# Side-chain swaps in a nanobody against a HicB-like antitoxin

Our target is a HicB-like antitoxin domain-containing protein from Bacillota: MKIGYYAIFDYNEYDEKEEAYGISISFPDIPECISCARSEEEGLLMAQEALKLNTLTMQVYELPKMTPLKDINLKDNEKAFFISYNTEDIDLSEFTFYDDEGNVIFLQRK

Our starting nanobody, numbered sequentially along the chain: QVKLQQSGGGLVQPGGSLRLSCAASESFFIILSMGWYRQAPGNQRELVATIFGPGKTKYADSVKGRFTISRDNAKNTVYLQMNNLEPGDTAVYYCNLQARDSDGTFAMYWGQGTQVTVSS

Co-folded model of the target and the binder:
């Protein structure tokens, strides 16, 4: 199953000449899904990892509807990137999720 | 077994202050982010503030200038100082931790939630 959403990369604090995490990354449809990066290339990888972390525990009915690019209001110094992964490509052993009581949440592969 | 233990909520009058705490029960190899989200009844959970592993912070526009996130790495604890509270800040506040262990496994944790109520 393919899971995909637009991520917003905010370059307001970005300086290409510095090794600082100046790019802020957020997903309009998944408020808890955020990250940051030192470069656009790193950001694309970090955005995909953040998306996996925040959606692998969701049932299909819990997945928010994707907001299309035309409905996303980009500010100055922002870019949108479509970030996706296929759940069939995930190595579940790379991920561990815990509930609020500290118990491991078992993921079910489709 | 890792847990996030939250404390510090409660009832306060408009203009008041509260400090939320969220402590992780163990250390992690790399902390990617620690942060606070809130959810009022009938609303989506929204980001309030986060601090990333390198120290960069991000705030929701609605709390800018009033809330401050900070971290004590020695205690694996993140704090949210909430000043000049408004009725619109009423919600359950959840802490979130995203980390990577030394074998490359990503882990995500949620706290149990802390009620904050702002009313006269």
């Amino acid at each position: 199953m393919k899971i995909g959403y637009y991520a917003i990369f905010d370059y307001n604090e970005y300086d290409e000449k510095e090794e600082a995490y100046g790019i802020s990354i957020s997903f309009p449809d998944i408020p808890e899904c955020i990250s940051c990066a030192r470069s656009e290339e790193e950001g694309l990888l970090m955005a995909q990892e953040a998306l996996k972390l925040n959606t692998l525990t969701m049932q299909v009915y819990e997945l928010p509807k994707m907001t299309p690019l035309k409905d996303i209001n980009l500010k100055d110094n922002e870019k949108a990137f479509f970030i996706s992964y296929n759940t069939e490509d995930i190595d579940l052993s790379e991920f561990t999720f815990y509930d609020d009581e500290g118990n491991v949440i078992f993921l079910q592969r489709k | 077994q890792v847990k996030l233990q939250q404390s510090g909520g409660g009832l306060v009058q408009p203009g008041g202050s509260l400090r939320l705490s969220c402590a992780a029960s163990e250390s992690f190899f790399i902390i990617l982010s620690m942060g606070w989200y809130r959810q009022a009844p009938g609303n989506q959970r929204e980001l309030v503030a986060t601090i990333f592993g390198p120290g960069k912070t991000k705030y929701a526009d609605s709390v800018k200038g009033r809330f401050t996130i900070s971290r004590d790495n020695a205690k694996n604890t993140v704090y949210l100082q909430m000043n000049n509270l408004e009725p619109g800040d009423t919600a359950v506040y959840y802490c979130n931790l995203q980390a990577r262990d030394s074998d490359g496994t990503f882990a995500m944790y949620w706290g149990q939630g802390t009620q904050v109520t702002v009313s006269s």

Every structure and binding effect here is a model prediction, and experiments might show something different.

## F52Y+K56T+A107Q

This variant is predicted to impair binding. In the starting binder, CDR2's Phe52 rests on target Ile34, Ser35 and Cys36, Lys56 forms a salt bridge with target Glu13, and CDR3's Ala107 only grazes the target. After the swaps, no reliable pose emerges. Losing the charge or crowding the ring's site with a hydroxyl could be responsible, but we cannot separate the three changes.

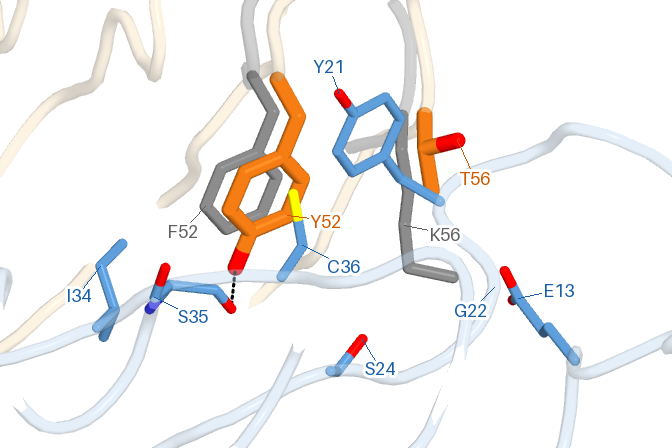
F52Y and K56T near target Glu13, Ser24 and Ile34, with old side chains gray, new ones orange and target residues blue. Each close-up shows one of several predicted models, with close polar atoms joined by dashes; a bond that most other predictions lack is treated as absent in the text.

## L32M+G55N+R100V

Together, these swaps are predicted to improve binding greatly, and the variant becomes the current lead. None of the original residues holds a steady contact. Now CDR1's Met32 lies against target Ser35, Met46 and Ala50, CDR3's Val100 brushes Met46, and CDR2's Asn55 has no lasting partner.

The pose also shifts. Binder Ile30 and Ser33 pick up target Tyr21 and Ile34, while framework Tyr37 loses its hydrogen bond to the backbone of target Glu32. Flexible methionine plausibly suits the nonpolar helix surface, though the gain belongs to the trio.

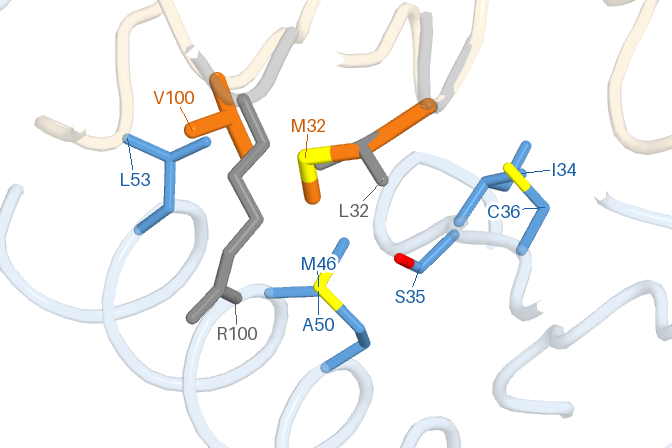
L32M and R100V near target Ser35, Met46 and Ala50, with the old binder superimposed on the new pose.

## I30L

This swap is predicted to be harmless, with no clear gain, so the current lead stays. In CDR1, Ile30 touches target Tyr21 and Met46. Leucine keeps Tyr21 and trades Met46 for Cys36, while binder Met32 loses target Ala50. The site seems to accept either branching pattern.

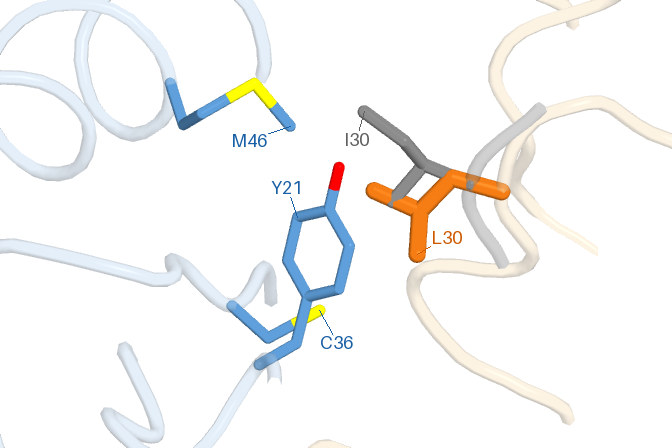
I30L beside target Tyr21, Cys36 and Met46.

## I30F+Y109W

The pair is inferior to the current lead by the score. Binder Phe30 keeps target Tyr21 and Met46 and adds Cys36, while CDR3's Trp109 sits on target Tyr98, as the tyrosine did. Binder Pro54 and Thr105 gain contacts too, so the contacts do not explain the decline.

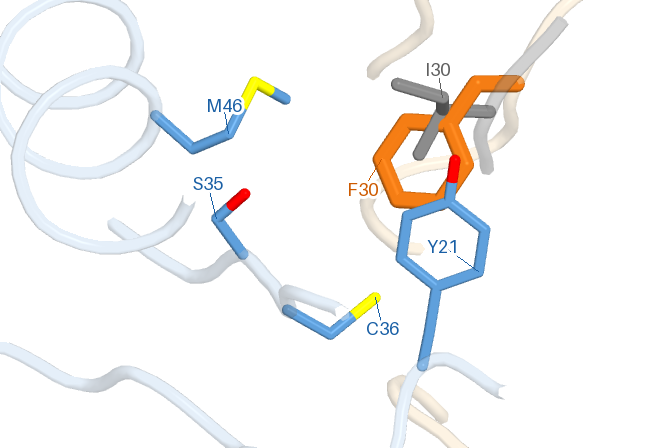
I30F among target Tyr21, Ser35, Cys36 and Met46.

## T50M+F52H+D101F

These swaps are predicted to weaken binding sharply. In the current lead, CDR2's Thr50 and Phe52 both lean on target Ile34, Phe52 also meets Ser24, and CDR3's Asp101 skims target Tyr98. The variant has no dependable pose. A longer side chain beside a more polar ring may fit poorly over Ile34, although the new phenylalanine could also contribute.

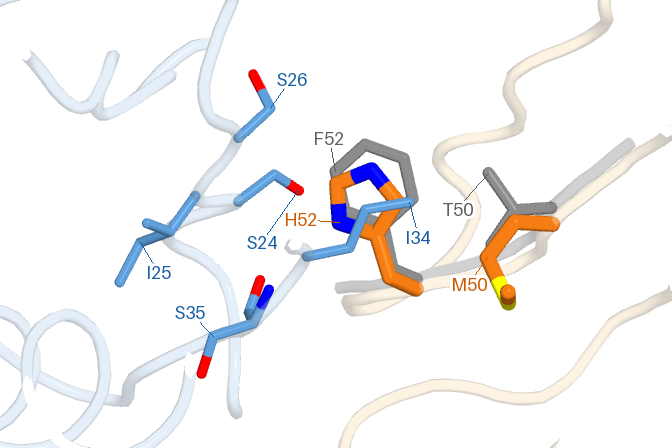
F52H and T50M near target Ser24, Ser26 and Ile34.

## F106G

Removing this CDR3 side chain is predicted to be harmful. Binder Phe106 nestles against target Met46, Glu49 and Phe95, and its backbone hydrogen-bonds to the backbones of Glu94 and Thr96. Glycine gives up all of that for a backbone hydrogen bond to Glu49, and neighboring Ala107 loses target Thr96. We can infer that the ring both covers nonpolar surface and holds the loop against the target's strand.

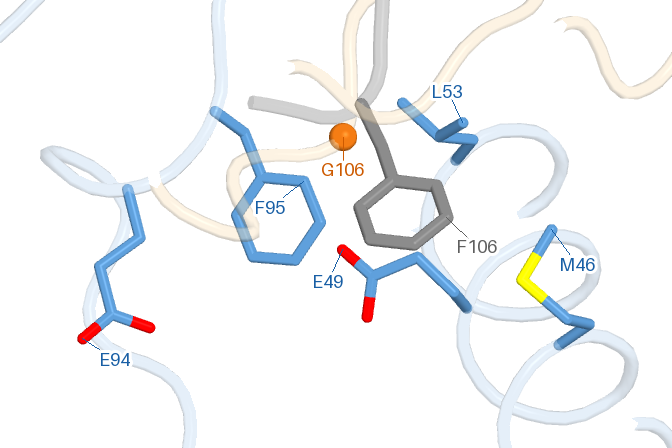
F106G near target Met46, Glu49, Glu94 and Phe95.

## I30T+P54V+V100A

This combination is predicted to impair binding. Binder Thr30 hydrogen-bonds to target Tyr21 but gives up Met46, and Ala100 loses valine's light touch on that same methionine. In CDR2, Pro54 contacts target Glu13 and Gly22, whereas valine keeps only Glu13, and the backbones of Val54 and Asn55 now hydrogen-bond to it. Binder Met32 and Thr105 also lose contacts. Perhaps the new hydrogen bonds cannot repay the lost packing.

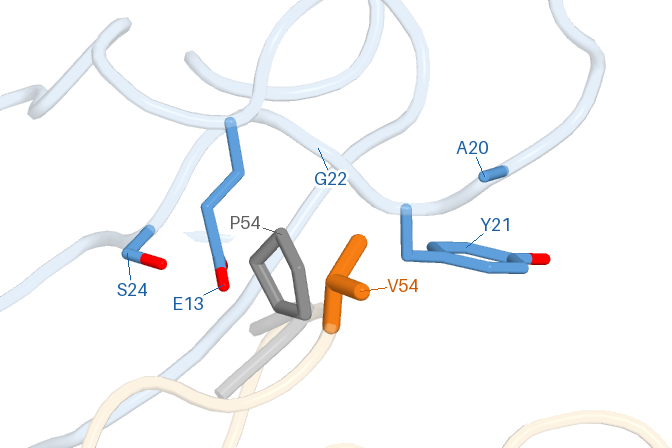
P54V near target Glu13, Tyr21 and Gly22.

## F106N

Asparagine here is predicted to weaken binding severely. Where binder Phe106 sits against target Met46, Glu49 and Phe95, we now have a small polar amide, and the complex cannot be placed with confidence. Like glycine, asparagine lacks the ring. It may fare worse still because burying an amide without hydrogen-bond partners is costly.

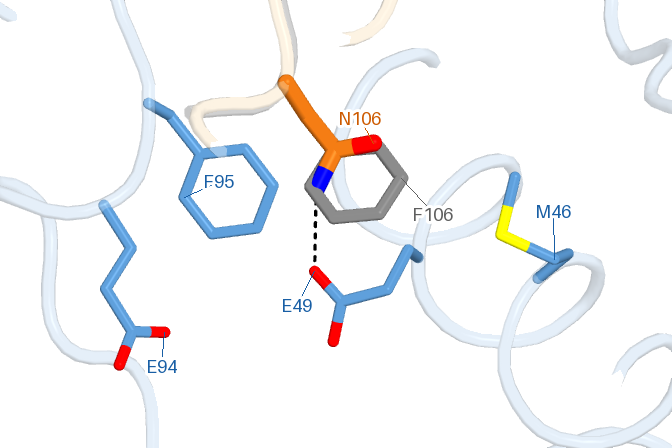
F106N beside target Met46, Glu49, Glu94 and Phe95.

## G53S+P54G

This CDR2 variant is far inferior by the score. Binder Gly53 lies just within reach of target Tyr21, Ser24 and Cys36, and Pro54 rests on Glu13 and Gly22. With both changed, no trustworthy pose remains. Serine may crowd a tight spot, or glycine at 54 may remove packing and loosen the loop.

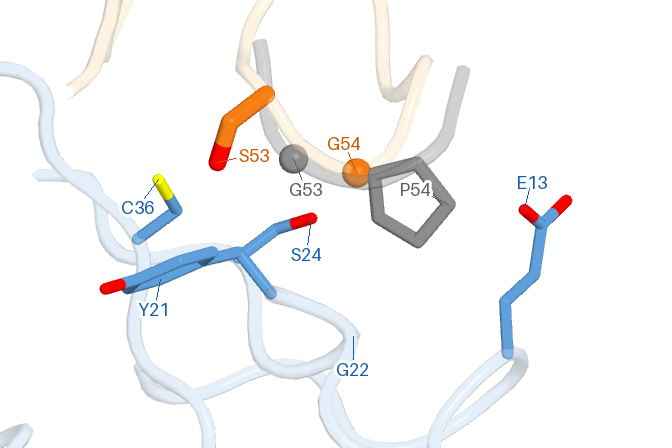
P54G and G53S near target Glu13, Tyr21, Gly22 and Ser24, with the variant superimposed on the earlier design's pose.

## G53A+Q98S+T105N

These swaps are predicted to be very harmful. In CDR3 of the current lead, Gln98 hydrogen-bonds to target Asn54 and the Glu32 backbone while lying against Leu53, and Thr105 touches target Glu94. The variant's placement is uncertain. Serine is probably too short to span glutamine's partners, but position 53 again acquires a side chain, so the blame remains open.

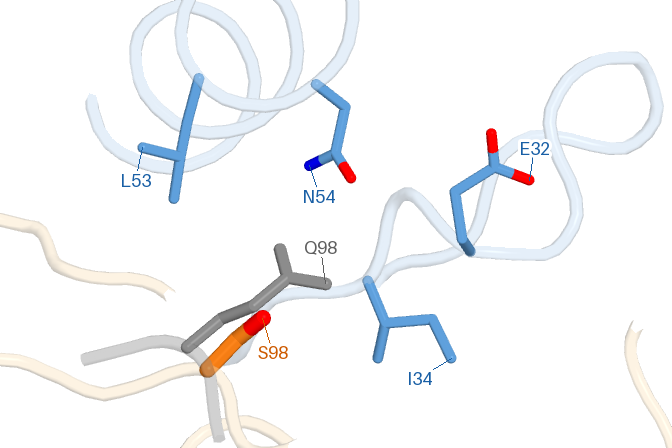
Q98S near target Glu32, Ile34, Leu53 and Asn54.

## P54A+F106L

The two swaps are predicted to impair binding heavily. Both shrink a contacting side chain: binder Pro54 at target Glu13 and Gly22, and binder Phe106 at target Met46, Glu49 and Phe95. No convincing pose results. Leucine is nonpolar but may be a poor substitute for a flat ring, though alanine could also be at fault.

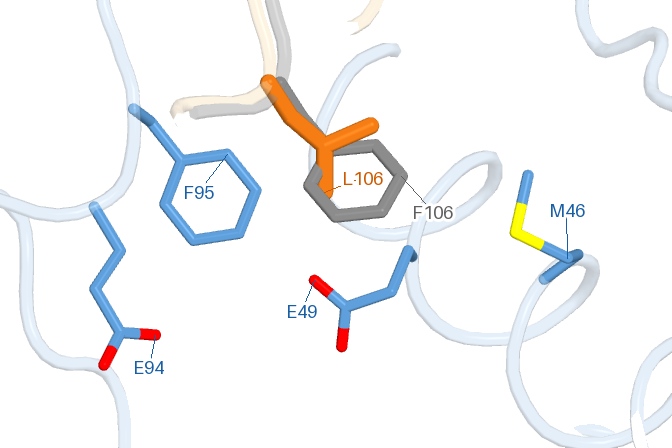
F106L near target Met46, Glu49, Glu94 and Phe95.

## P54L

This swap is predicted to strengthen binding, and it joins the current lead. Binder Leu54 keeps proline's contacts with target Glu13 and Gly22 and extends to Ala20 and Tyr21. The backbones of binder residues 54 and 55 also hydrogen-bond to Glu13. That makes chemical sense, because proline has no backbone NH to donate. The valine-containing variant makes those bonds too, so leucine's longer reach may be an important part of the gain.

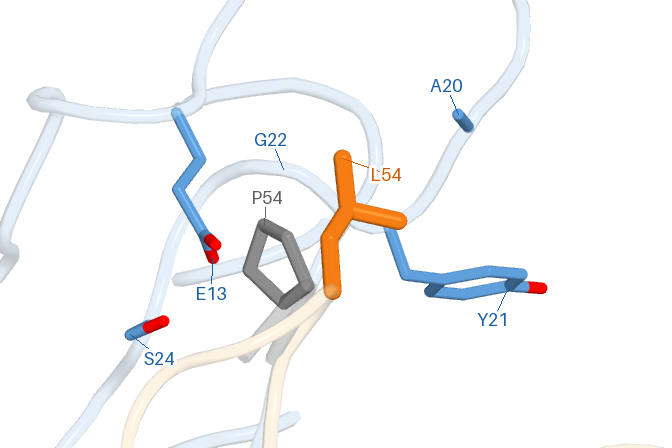
P54L against target Glu13, Ala20, Tyr21 and Gly22.

## I30L+F52I+F106L

Against the current lead, this variant is predicted to weaken binding drastically, and its pose is unresolved. At stake are binder Ile30 on target Tyr21 and Met46, Phe52 on Ser24 and Ile34, and Phe106 on Met46, Glu49 and Phe95. Since I30L alone is tolerated in the earlier lead, suspicion falls on losing one or both aromatic rings.

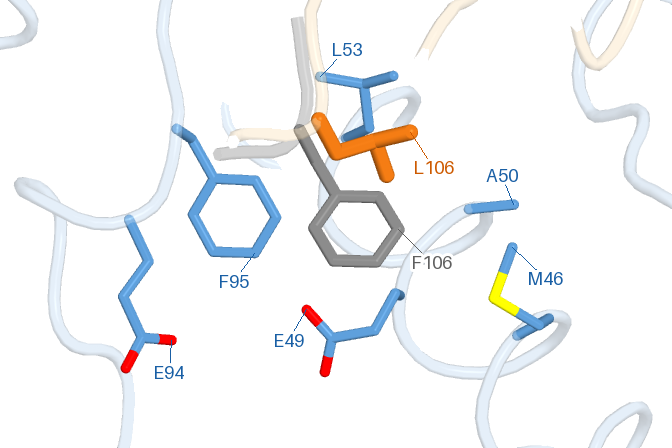
F106L among target Met46, Glu49, Leu53 and Phe95.

## N55A

This swap is predicted to leave binding essentially unchanged, and we keep Asn55. Either residue at this CDR2 position hydrogen-bonds to target Glu13 through its backbone, which probably explains why the side chain matters little.

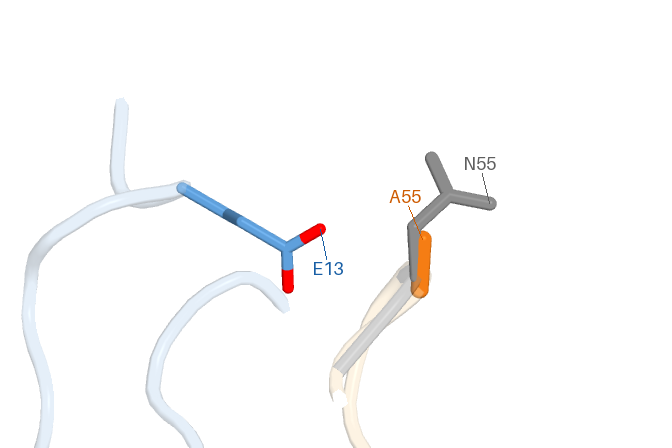
N55A beside target Glu13.

## L54N+Y109M

This pair is predicted to be strongly harmful. Binder Asn54 hydrogen-bonds to target Ser24 and the Tyr21 backbone and touches Cys36, but abandons leucine's contacts with Glu13, Ala20 and Gly22. Met109 still meets target Tyr98.

Elsewhere, the binder's N-terminus gains contacts, while Asn55 loses target Glu13, Lys56 loses Asp10 and Ile30 loses Met46. A polar residue at 54 may pull CDR2 out of register, but the lost ring at 109 could matter too.

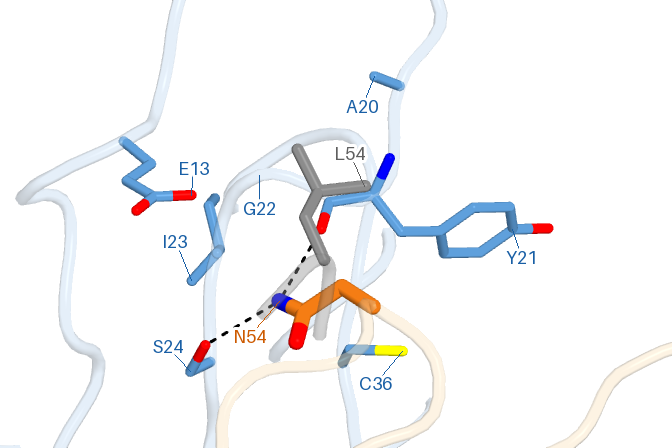
L54N near target Glu13, Tyr21, Ser24 and Cys36.

## F29L+T105I

This pair is predicted to be helpful, and both swaps enter the current lead. In CDR1, Phe29 has no stable contact, and leucine only brushes target Tyr21. In CDR3, Ile105 keeps threonine's contact with target Glu94 and adds Phe95, while framework Trp110 gains target Asp100. Replacing a hydroxyl with hydrocarbon beside an aromatic ring is a plausible benefit, although neither swap is tested alone.

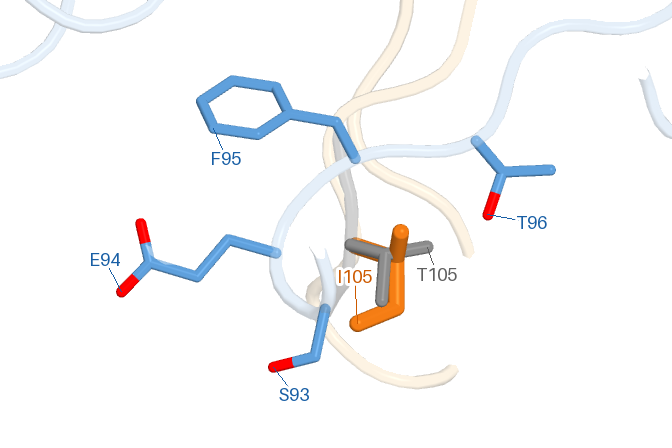
T105I beside target Ser93, Glu94, Phe95 and Thr96.

## I31G

This CDR1 swap is predicted to impair binding markedly. Binder residue 31 makes only glancing contact with target Cys36, before and after. Framework Lys3 loses target Tyr98, while Gln1 gains Tyr98 and Gly102. These small changes hardly explain so large a drop, and isoleucine may instead support the loop's own shape.

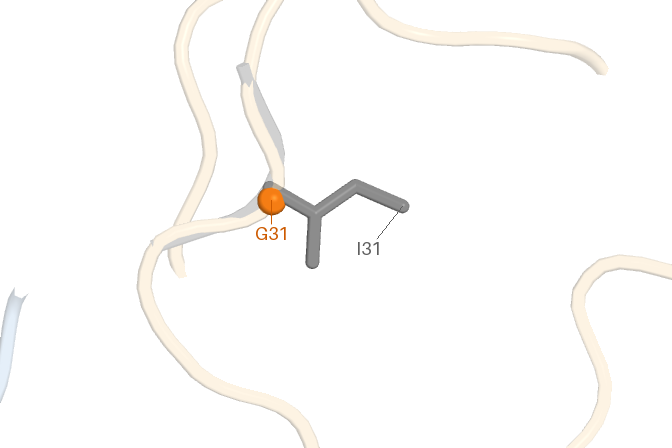
I31G, with no target residue close enough to be drawn.

## What this target wants from a binder

The best design overall carries F29L+L32M+P54L+G55N+R100V+T105I. It is far superior to the start by the score, and its interface is modelled with confidence.

Its sequence: QVKLQQSGGGLVQPGGSLRLSCAASESFLIIMSMGWYRQAPGNQRELVATIFGLNKTKYADSVKGRFTISRDNAKNTVYLQMNNLEPGDTAVYYCNLQAVDSDGIFAMYWGQGTQVTVSS

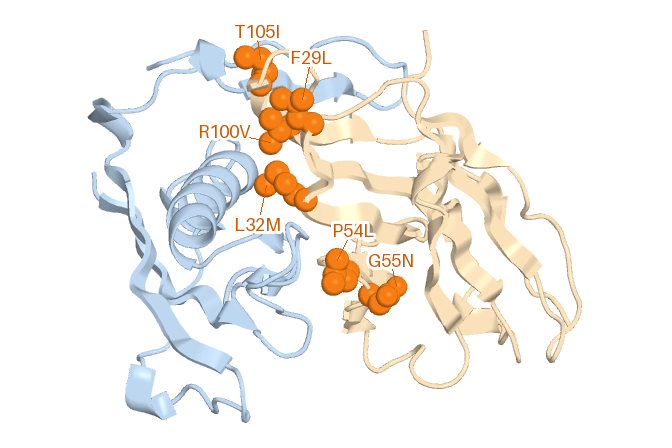
The whole final complex, with the target pale blue, the binder pale orange and side chains that differ from the start as orange spheres.

In CDR3, the predictions favor phenylalanine at 106, against target Met46, Glu49 and Phe95, with nonpolar Ile105 beside it. The backbones of binder Phe106 and Met108 pair with the target strand at Glu94, Thr96 and Tyr98. Binder Gln98 supplies a long polar link to target Glu32 and Asn54.

In CDR2, they favor leucine at 54, packed on target Tyr21 and Gly22, with backbone NH groups at 54 and 55 available to Glu13. Position 55 accepts asparagine or alanine. The best design also keeps Gly53, Thr50 and Phe52 near target Ile34, and Lys56, now salt-bridged to target Asp10, although these are changed only in combinations.

In CDR1, they favor nonpolar side chains: isoleucine or leucine at 30 against target Tyr21, Met32 against Met46 and Ala50, and Ile31 despite its slight contact.

The predictions argue against small or polar residues at 106 and glycine at 31. More tentatively, they discourage replacing Phe52, adding a side chain at 53, shortening Gln98, or making 54 small or polar. Extra contacts and hydrogen bonds alone are a poor guide, since several variants gain them and are still predicted to bind less well.